A small, cysteine-rich protein poses an awkward chemical problem for a binder. Its short strands and loops mix sulfur atoms, hydrophobic side chains and polar groups in little space, and a partner must make up for the water it displaces from them. The target here is DNA-directed RNA polymerase subunit P, or possibly one domain of it, and the binder is a nanobody.

Target sequence: MMSKILKPETAAEPKGYKGFLYIKCRKCGEVHAFCTRERINGSICPCCGARTFFTEPLKVMRIYCECGLYTRYMTNLKEEMFDANCINCGSLVAVKYNSRKNRYETIRE

Starting nanobody: QVKLEESGGGSVQAGGSLRLSCAASGHISSNYIMGWFRQVPGKEREGVARIRSGTGKIWYADSVRDRFTISQDNAKNTVYLQMNSLKLEDTAIYYCTLVQFFYGVYYYDAFVWGQGTQVTVSS

The two are predicted to dock like this:
Amino acid sequence: MMSKILKPETAAEPKGYKGFLYIKCRKCGEVHAFCTRERINGSICPCCGARTFFTEPLKVMRIYCECGLYTRYMTNLKEEMFDANCINCGSLVAVKYNSRKNRYETIRE
Amino acid sequence: QVKLEESGGGSVQAGGSLRLSCAASGHISSNYIMGWFRQVPGKEREGVARIRSGTGKIWYADSVRDRFTISQDNAKNTVYLQMNSLKLEDTAIYYCTLVQFFYGVYYYDAFVWGQGTQVTVSS
């Protein structure tokens, strides 16, 4: 993470997130796993078109699928436990919030 | 580089049926999501139905559930939307969309949109 000293000519702009995101749409509730090369501070739902702004810090989510794919997401999900679709094969992978590590982890069992 | 060829729109009386088709061509991965958004002039686009090529997982908007059926022909990279029991509020421009996965990820910046197909439902 690059440390930035405040510059007068760059007003406080949203930093946003890039890379792998796992975002629940605020309107329709659909969850979308995607990658973006540009920093974004909100996403447009590919299902319903609504914009979901990232107003709270996103959490890390680590998904280990049986197909062999490991994916590290930043997510706006707040549930204690849920199933996440693997973006490679579509299989459901159970994840649970780990309060000790402050992130979501894949459940083995 | 991906093109979407849309067909099947038109006019129909309320209660009638239409079938939309969308074929993807170009450099297409083995993993993608295809489906439809629709837009009424002056309103925001809304999702209608989508299907994932690999798993066959399907999503429908609540407003069309049980009336519309999405299906796919993976050999032709083609999806179909069977629209039954059409209502006046289904009148819209229907846009085929495609999102591809590369190396297990879907790229947010690389949504592909068709030119749109008018569907008009009349009383």

Every structure and every effect on binding described here is computed, not measured. Residues are numbered sequentially along each chain, without an antibody numbering scheme. Each design is compared with the parent, the best sequence up to that point. The first parent is the starting nanobody, which has no reliable placement on the target.

The first design combines F101L, Y106G and Y108H in CDR3 and is predicted to impair binding. It removes two aromatic rings and exchanges a third for a smaller one. Neither it nor the parent docks convincingly, so contacts cannot explain the difference, and the substitutions are dropped.

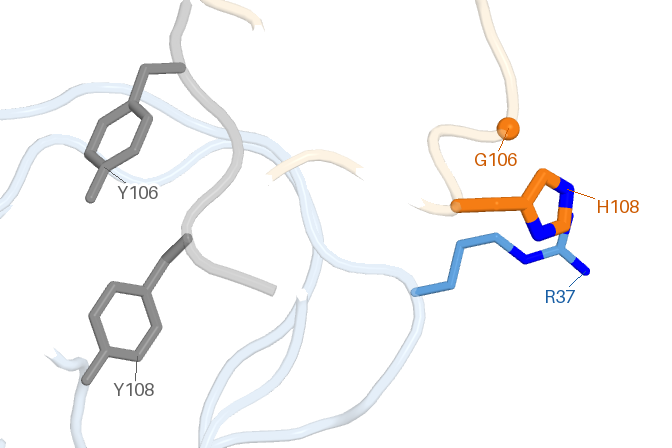
Y108H and Y106G near target Arg37, with the old binder laid onto the new pose; old side chains are gray, new ones orange and target residues blue. Throughout, dashed lines are the polar contacts of just the one model drawn; some don't hold up in repeat predictions, and the text doesn't count them.

R50K and K57R in CDR2, together with Y106F in CDR3, are predicted to leave binding about the same. All are conservative, preserving either a positive charge or an aromatic ring. The placement remains uncertain, and the parent stays.

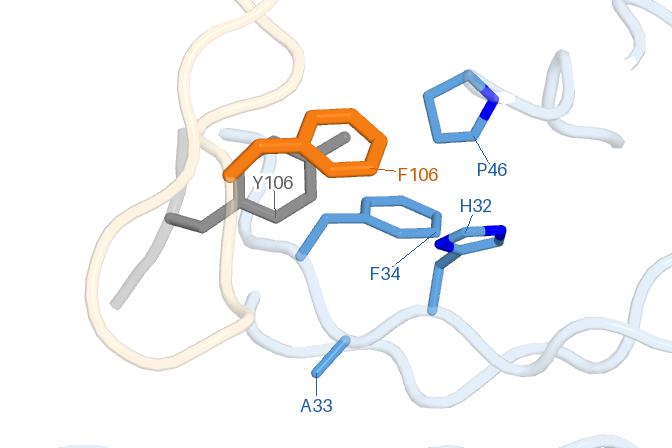
Y106F with target His32, Ala33, Phe34 and Pro46.

The CDR3 pair V105W and Y108H is predicted to improve binding greatly. A defined complex now appears. Binder Trp105 lies against target Phe20, Ala33, Cys35 and Ile87, a largely nonpolar patch suited to a broad indole ring, and hydrogen bonds to the Ile87 backbone. Binder His108 contacts target Phe34 and Ser43, pairs its main chain with that of Cys35, and hydrogen bonds to the Ile44 backbone. Either substitution or both may be responsible, and this design becomes the parent.

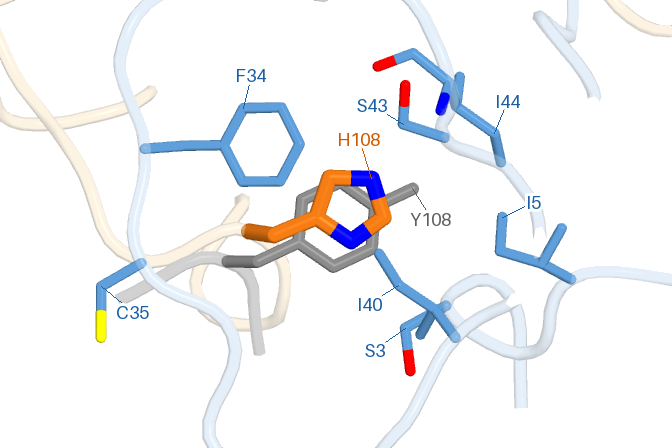
Y108H with target Phe34, Cys35, Ile40, Ser43 and Ile44.

With H108F and F111L, the design is predicted to impair binding severely and no longer has a credible pose. Phenylalanine lacks the polar ring atoms of binder His108, which may matter beside the target's Ile44 backbone. Leucine replaces the ring that rested on target Pro46. The two effects cannot be separated, and neither change is kept.

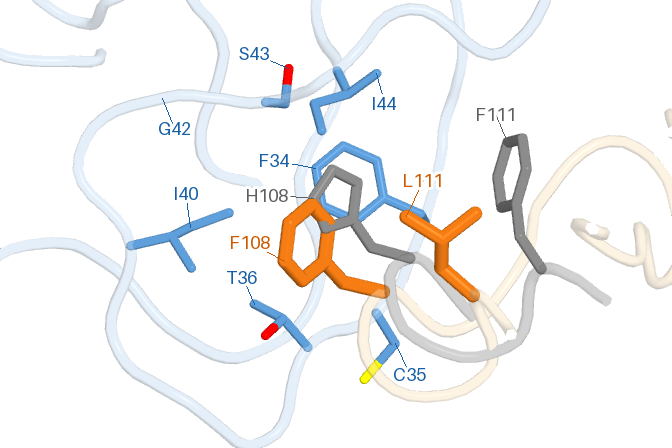
H108F and F111L with target Phe34, Cys35, Thr36, Ser43 and Ile44.

Y103L, Y106L and D109Y, all in CDR3, are together predicted to impair binding greatly. In the parent, Tyr103 only grazes the target's Cys86 to Gly90 segment. Binder Tyr106 does more, lying against target His32, Phe34 and Pro46 while its backbone pairs with Ala33 and Cys35. Binder Asp109 forms a salt bridge with target Arg37, which tyrosine cannot reproduce. The rejected design has no dependable pose, plausibly because ring contacts and a charge pair go at once.

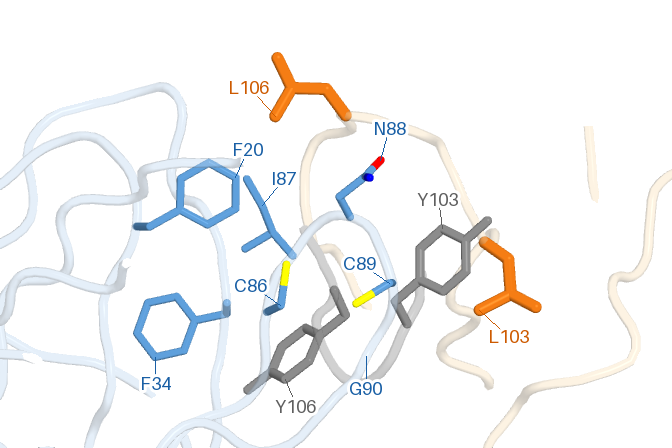
Y106L and Y103L laid onto the parent's pose, with target Phe20, Phe34 and Cys86 to Gly90.

The next design carries W105V, H108Y and A110E and is predicted to impair binding. It restores the starting residues at 105 and 108, yet stays docked. Binder Val105 still reaches target Phe20, Ala33 and Ile87, but loses the Cys35 contact and the hydrogen bond to Ile87. Binder Tyr108 keeps the bonds to the target's Cys35 and Ile44 backbones. Binder Glu110 forms a salt bridge with target Arg37, which alanine scarcely reached, while binder Tyr107 loses contact with that arginine. The added charge pair apparently does not offset the losses, and the parent stays.

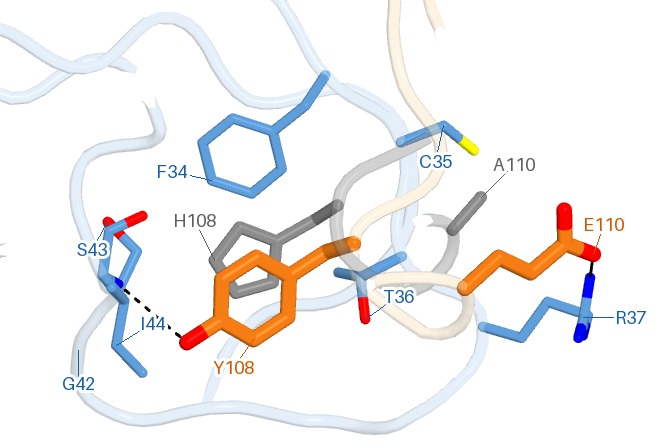
H108Y and A110E with target Phe34, Cys35, Arg37, Ser43 and Ile44.

G54D in CDR2, with H108S and F111I in CDR3, is predicted to have essentially no effect on binding. Binder position 54 makes no lasting contact with either residue. Binder Ser108 retains the target Phe34 contact and main-chain pairing with Cys35, and hydrogen bonds to the backbone of Cys35 in place of Ile44. Binder Ile111 lets go of target Pro46, and Tyr106 loses target His32. Rings at 108 and 111 thus seem dispensable in this combination, but the design is not adopted.

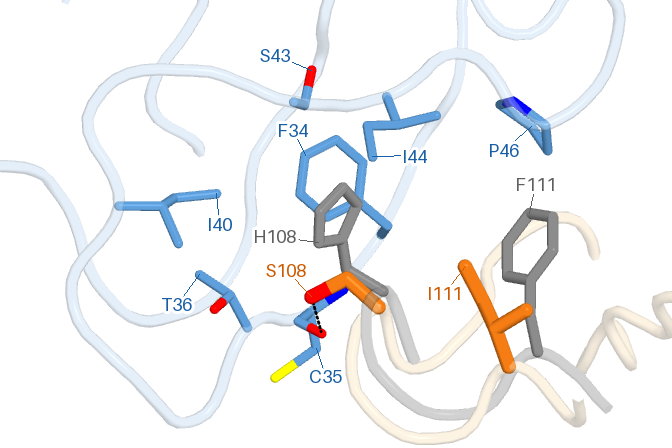
H108S and F111I with target Phe34, Cys35, Ser43, Ile44 and Pro46.

Combining Y103V, G104R and A110L is predicted to impair binding sharply. Binder Val103 skims less of the target than tyrosine did, whereas Arg104 reaches target Asn85 and Leu110 lies against target Arg37. Despite these and other new contacts, binder Trp105 loses its hydrogen bond to target Ile87, and binder Tyr106 its backbone pairing with Ala33. Replacing a flexible glycine may distort the loop, although that change is not tested alone. The design is discarded.

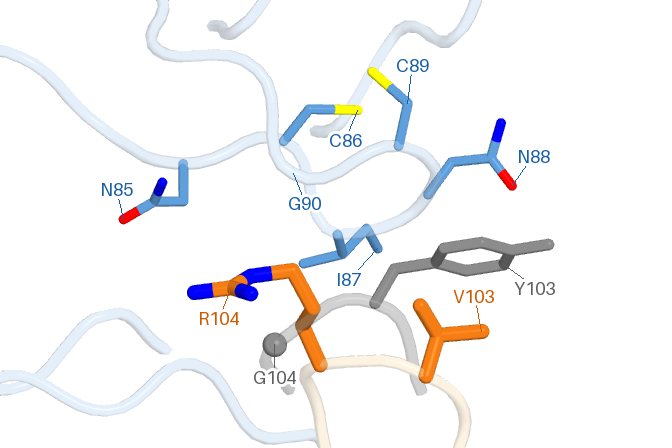
Y103V and G104R with target Asn85 to Gly90.

K57E in CDR2 and D109Q in CDR3 are predicted to impair binding. Binder Lys57 was only marginally near target Glu30, and glutamate makes no steady contact. Neutral Gln109 gives up the salt bridge with target Arg37. The nanobody shifts, gaining contacts at target Pro46, Asn85 and Ile87, but Trp105 leaves target Phe20 and Ala33, and Arg50 leaves target Cys47. The charge pair may therefore help hold the pose, and the parent is retained.

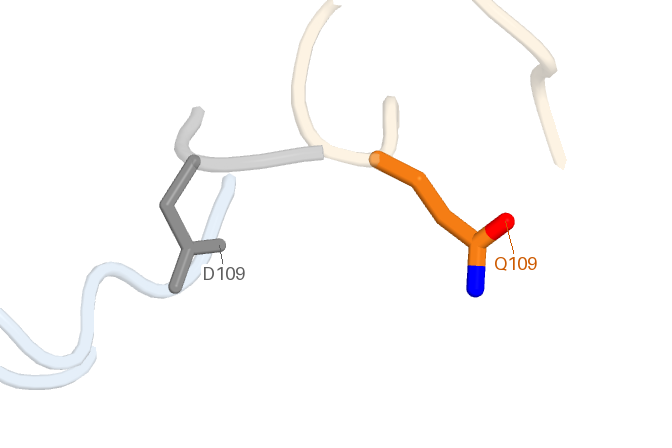
D109Q with the old binder laid onto the new pose, where no target residue is close enough to be drawn.

A large predicted impairment of binding follows from Y103L, W105Y and Y106Q. Tyrosine offers less surface than binder Trp105 to the patch around target Phe20 and Ile87, and glutamine puts a flexible amide where Tyr106 met target Phe34 and Pro46. Leucine also removes the peripheral ring at 103. No reliable complex remains to show which matters most, and none is kept.

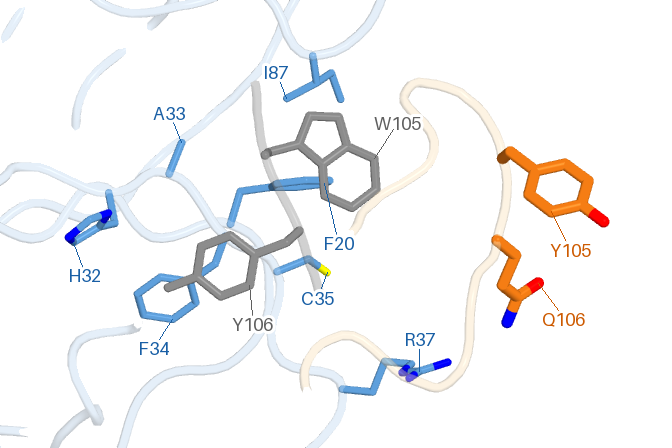
W105Y and Y106Q laid onto the parent's pose, with target Phe20, His32, Phe34, Cys35 and Ile87.

K57S, Y106I and F111T are also predicted to impair binding greatly, leaving the placement uncertain. Binder Lys57 contributes little contact, and the Phe111 ring has already been removed in a design with no net cost. Suspicion therefore falls on position 106, where branched isoleucine probably cannot cover target His32, Phe34 and Pro46 as a flat ring does. The parent is unchanged.

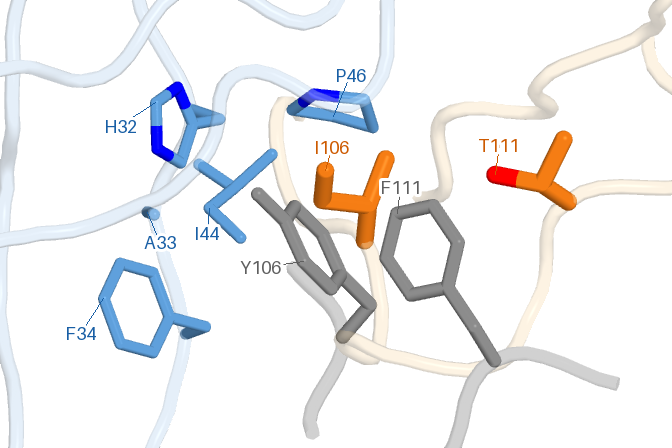
Y106I and F111T with target His32, Ala33, Phe34, Ile44 and Pro46.

The design with F102L, Y107L and D109S is predicted to impair binding severely. Binder Phe102 has no persistent target contact, but Tyr107 lies against target Cys35 and Arg37, and Asp109 pairs with the arginine's charge. Removing both ring and carboxylate takes away the main partners of Arg37, which may explain why a defined pose disappears. These substitutions are set aside.

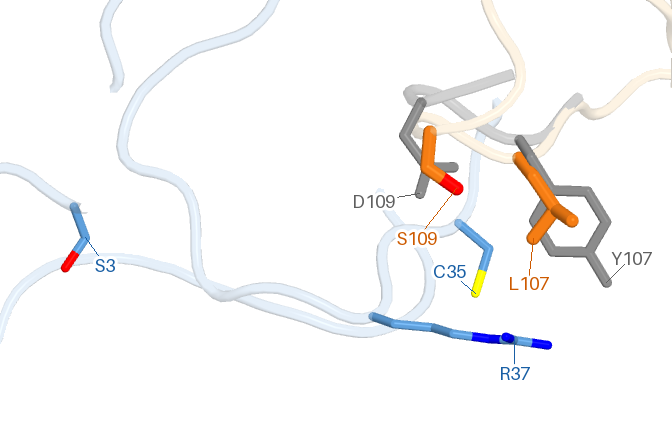
Y107L and D109S with target Ser3, Cys35 and Arg37.

I33E in CDR1, W59V in CDR2 and V99L in CDR3 are predicted to improve binding greatly. Binder position 33 stays clear of the target, Val59 gives up the tryptophan's contacts with target Cys47 and Cys48, and Leu99 just brushes target Pro46. Elsewhere, binder His108 gains target Ile40, while Arg50 loses a hydrogen bond to the target's Pro46 backbone. These contacts do not explain so large a gain, though removing a bulky indole might let the cysteine loop settle against the nanobody. All three substitutions pass into the new parent.

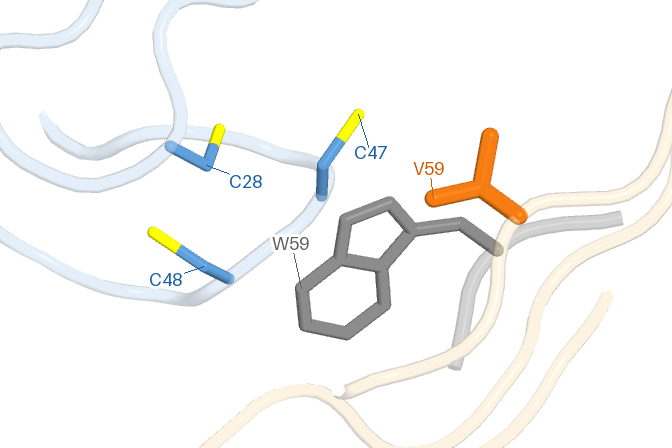
W59V with target Cys28, Cys47 and Cys48.

W105F with F111L is predicted to impair binding. Binder Phe105 still meets target Phe20, Cys35 and Ile87, but loses Ala33 and, lacking the indole NH, the hydrogen bond to Ile87. Binder Leu111 no longer holds target Pro46. Binder Phe37 and Leu99 gain contact with target Cys48 and Pro46, respectively, but the His108 bond to target Ile44 and the Asp109 salt bridge both disappear. The smaller side chains appear to loosen CDR3 as a whole, and are not kept.

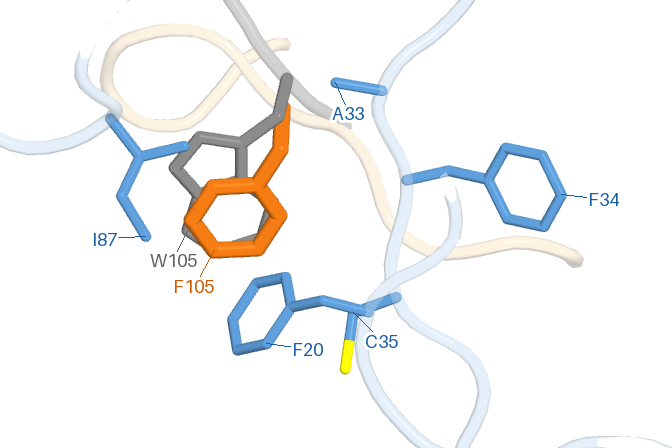
W105F with target Phe20, Ala33, Phe34, Cys35 and Ile87.

For R50L and Y107L, the prediction is that binding is greatly impaired. Binder Arg50 had rested on target Cys47, and Tyr107 on target Cys35 and Arg37. Leucine has neither the arginine's reach and charge nor the tyrosine's flat face, so both contacts may suffer. The design has no trustworthy pose and is rejected.

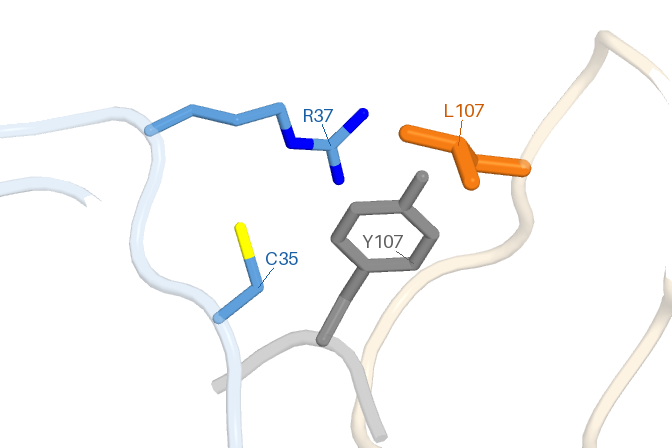
Y107L laid onto the parent's pose, with target Cys35 and Arg37.

R50W and H108T are predicted to impair binding strongly, again without a settled complex. Tryptophan puts a rigid bulk where binder Arg50 met target Cys47. Threonine is too short to reproduce the spread of His108 over target Phe34, Thr36, Ile40 and Ser43. Since serine was tolerated at 108 in an earlier parent, threonine's branching or the change at 50 may be the larger problem. The parent stays.

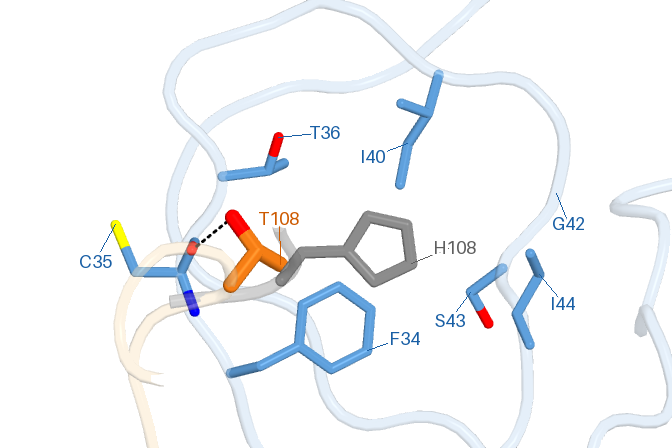
H108T with target Phe34, Cys35, Thr36, Ile40, Ser43 and Ile44.

The best design overall carries I33E, W59V, V99L, V105W and Y108H. It is predicted to bind far better than the starting nanobody, with moderate confidence in the modelled interface.

Final nanobody: QVKLEESGGGSVQAGGSLRLSCAASGHISSNYEMGWFRQVPGKEREGVARIRSGTGKIVYADSVRDRFTISQDNAKNTVYLQMNSLKLEDTAIYYCTLLQFFYGWYYHDAFVWGQGTQVTVSS

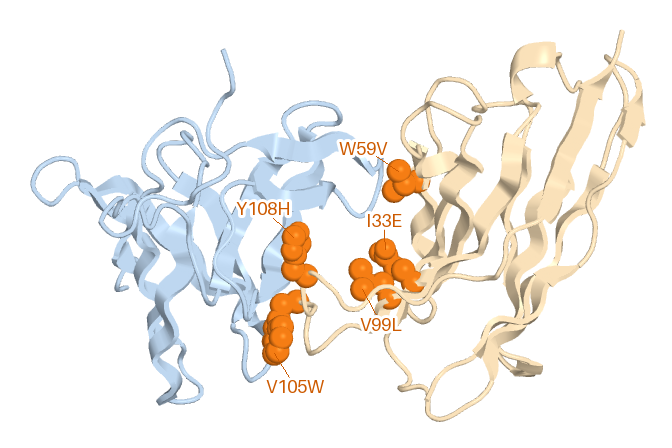
The final complex, with the target pale blue, the binder pale orange and side chains that differ from the start as orange spheres.

The predictions favor a CDR3 that pairs its backbone with target Ala33 and Cys35 through binder positions 106 and 108, with aromatic side chains along that strand. Tryptophan at 105 suits the Phe20 and Ile87 patch, offering both breadth and a hydrogen-bond donor. Tyrosine at 106 covers target His32, Phe34 and Pro46, while Tyr107 and an acidic residue at 109 engage target Arg37. Position 108 appears to prefer a side chain able to hydrogen bond to the target backbone, with histidine in the best design and serine tolerated.

At the margins, binder Tyr103 meets target Asn88 and Cys89. The target's Pro46 to Gly49 segment is held by binder Arg50, Phe111 and framework Phe37, with a backbone bond from framework Gly47 to target Cys48. Valine at 59 is favored in company with Glu33 and Leu99. Although the substitutions were tested only in groups, the predictions argue against shrinking Trp105, removing the rings at 106 or 107, neutralizing Asp109, making position 50 hydrophobic, or adding peripheral contacts at the expense of the central hydrogen bonds.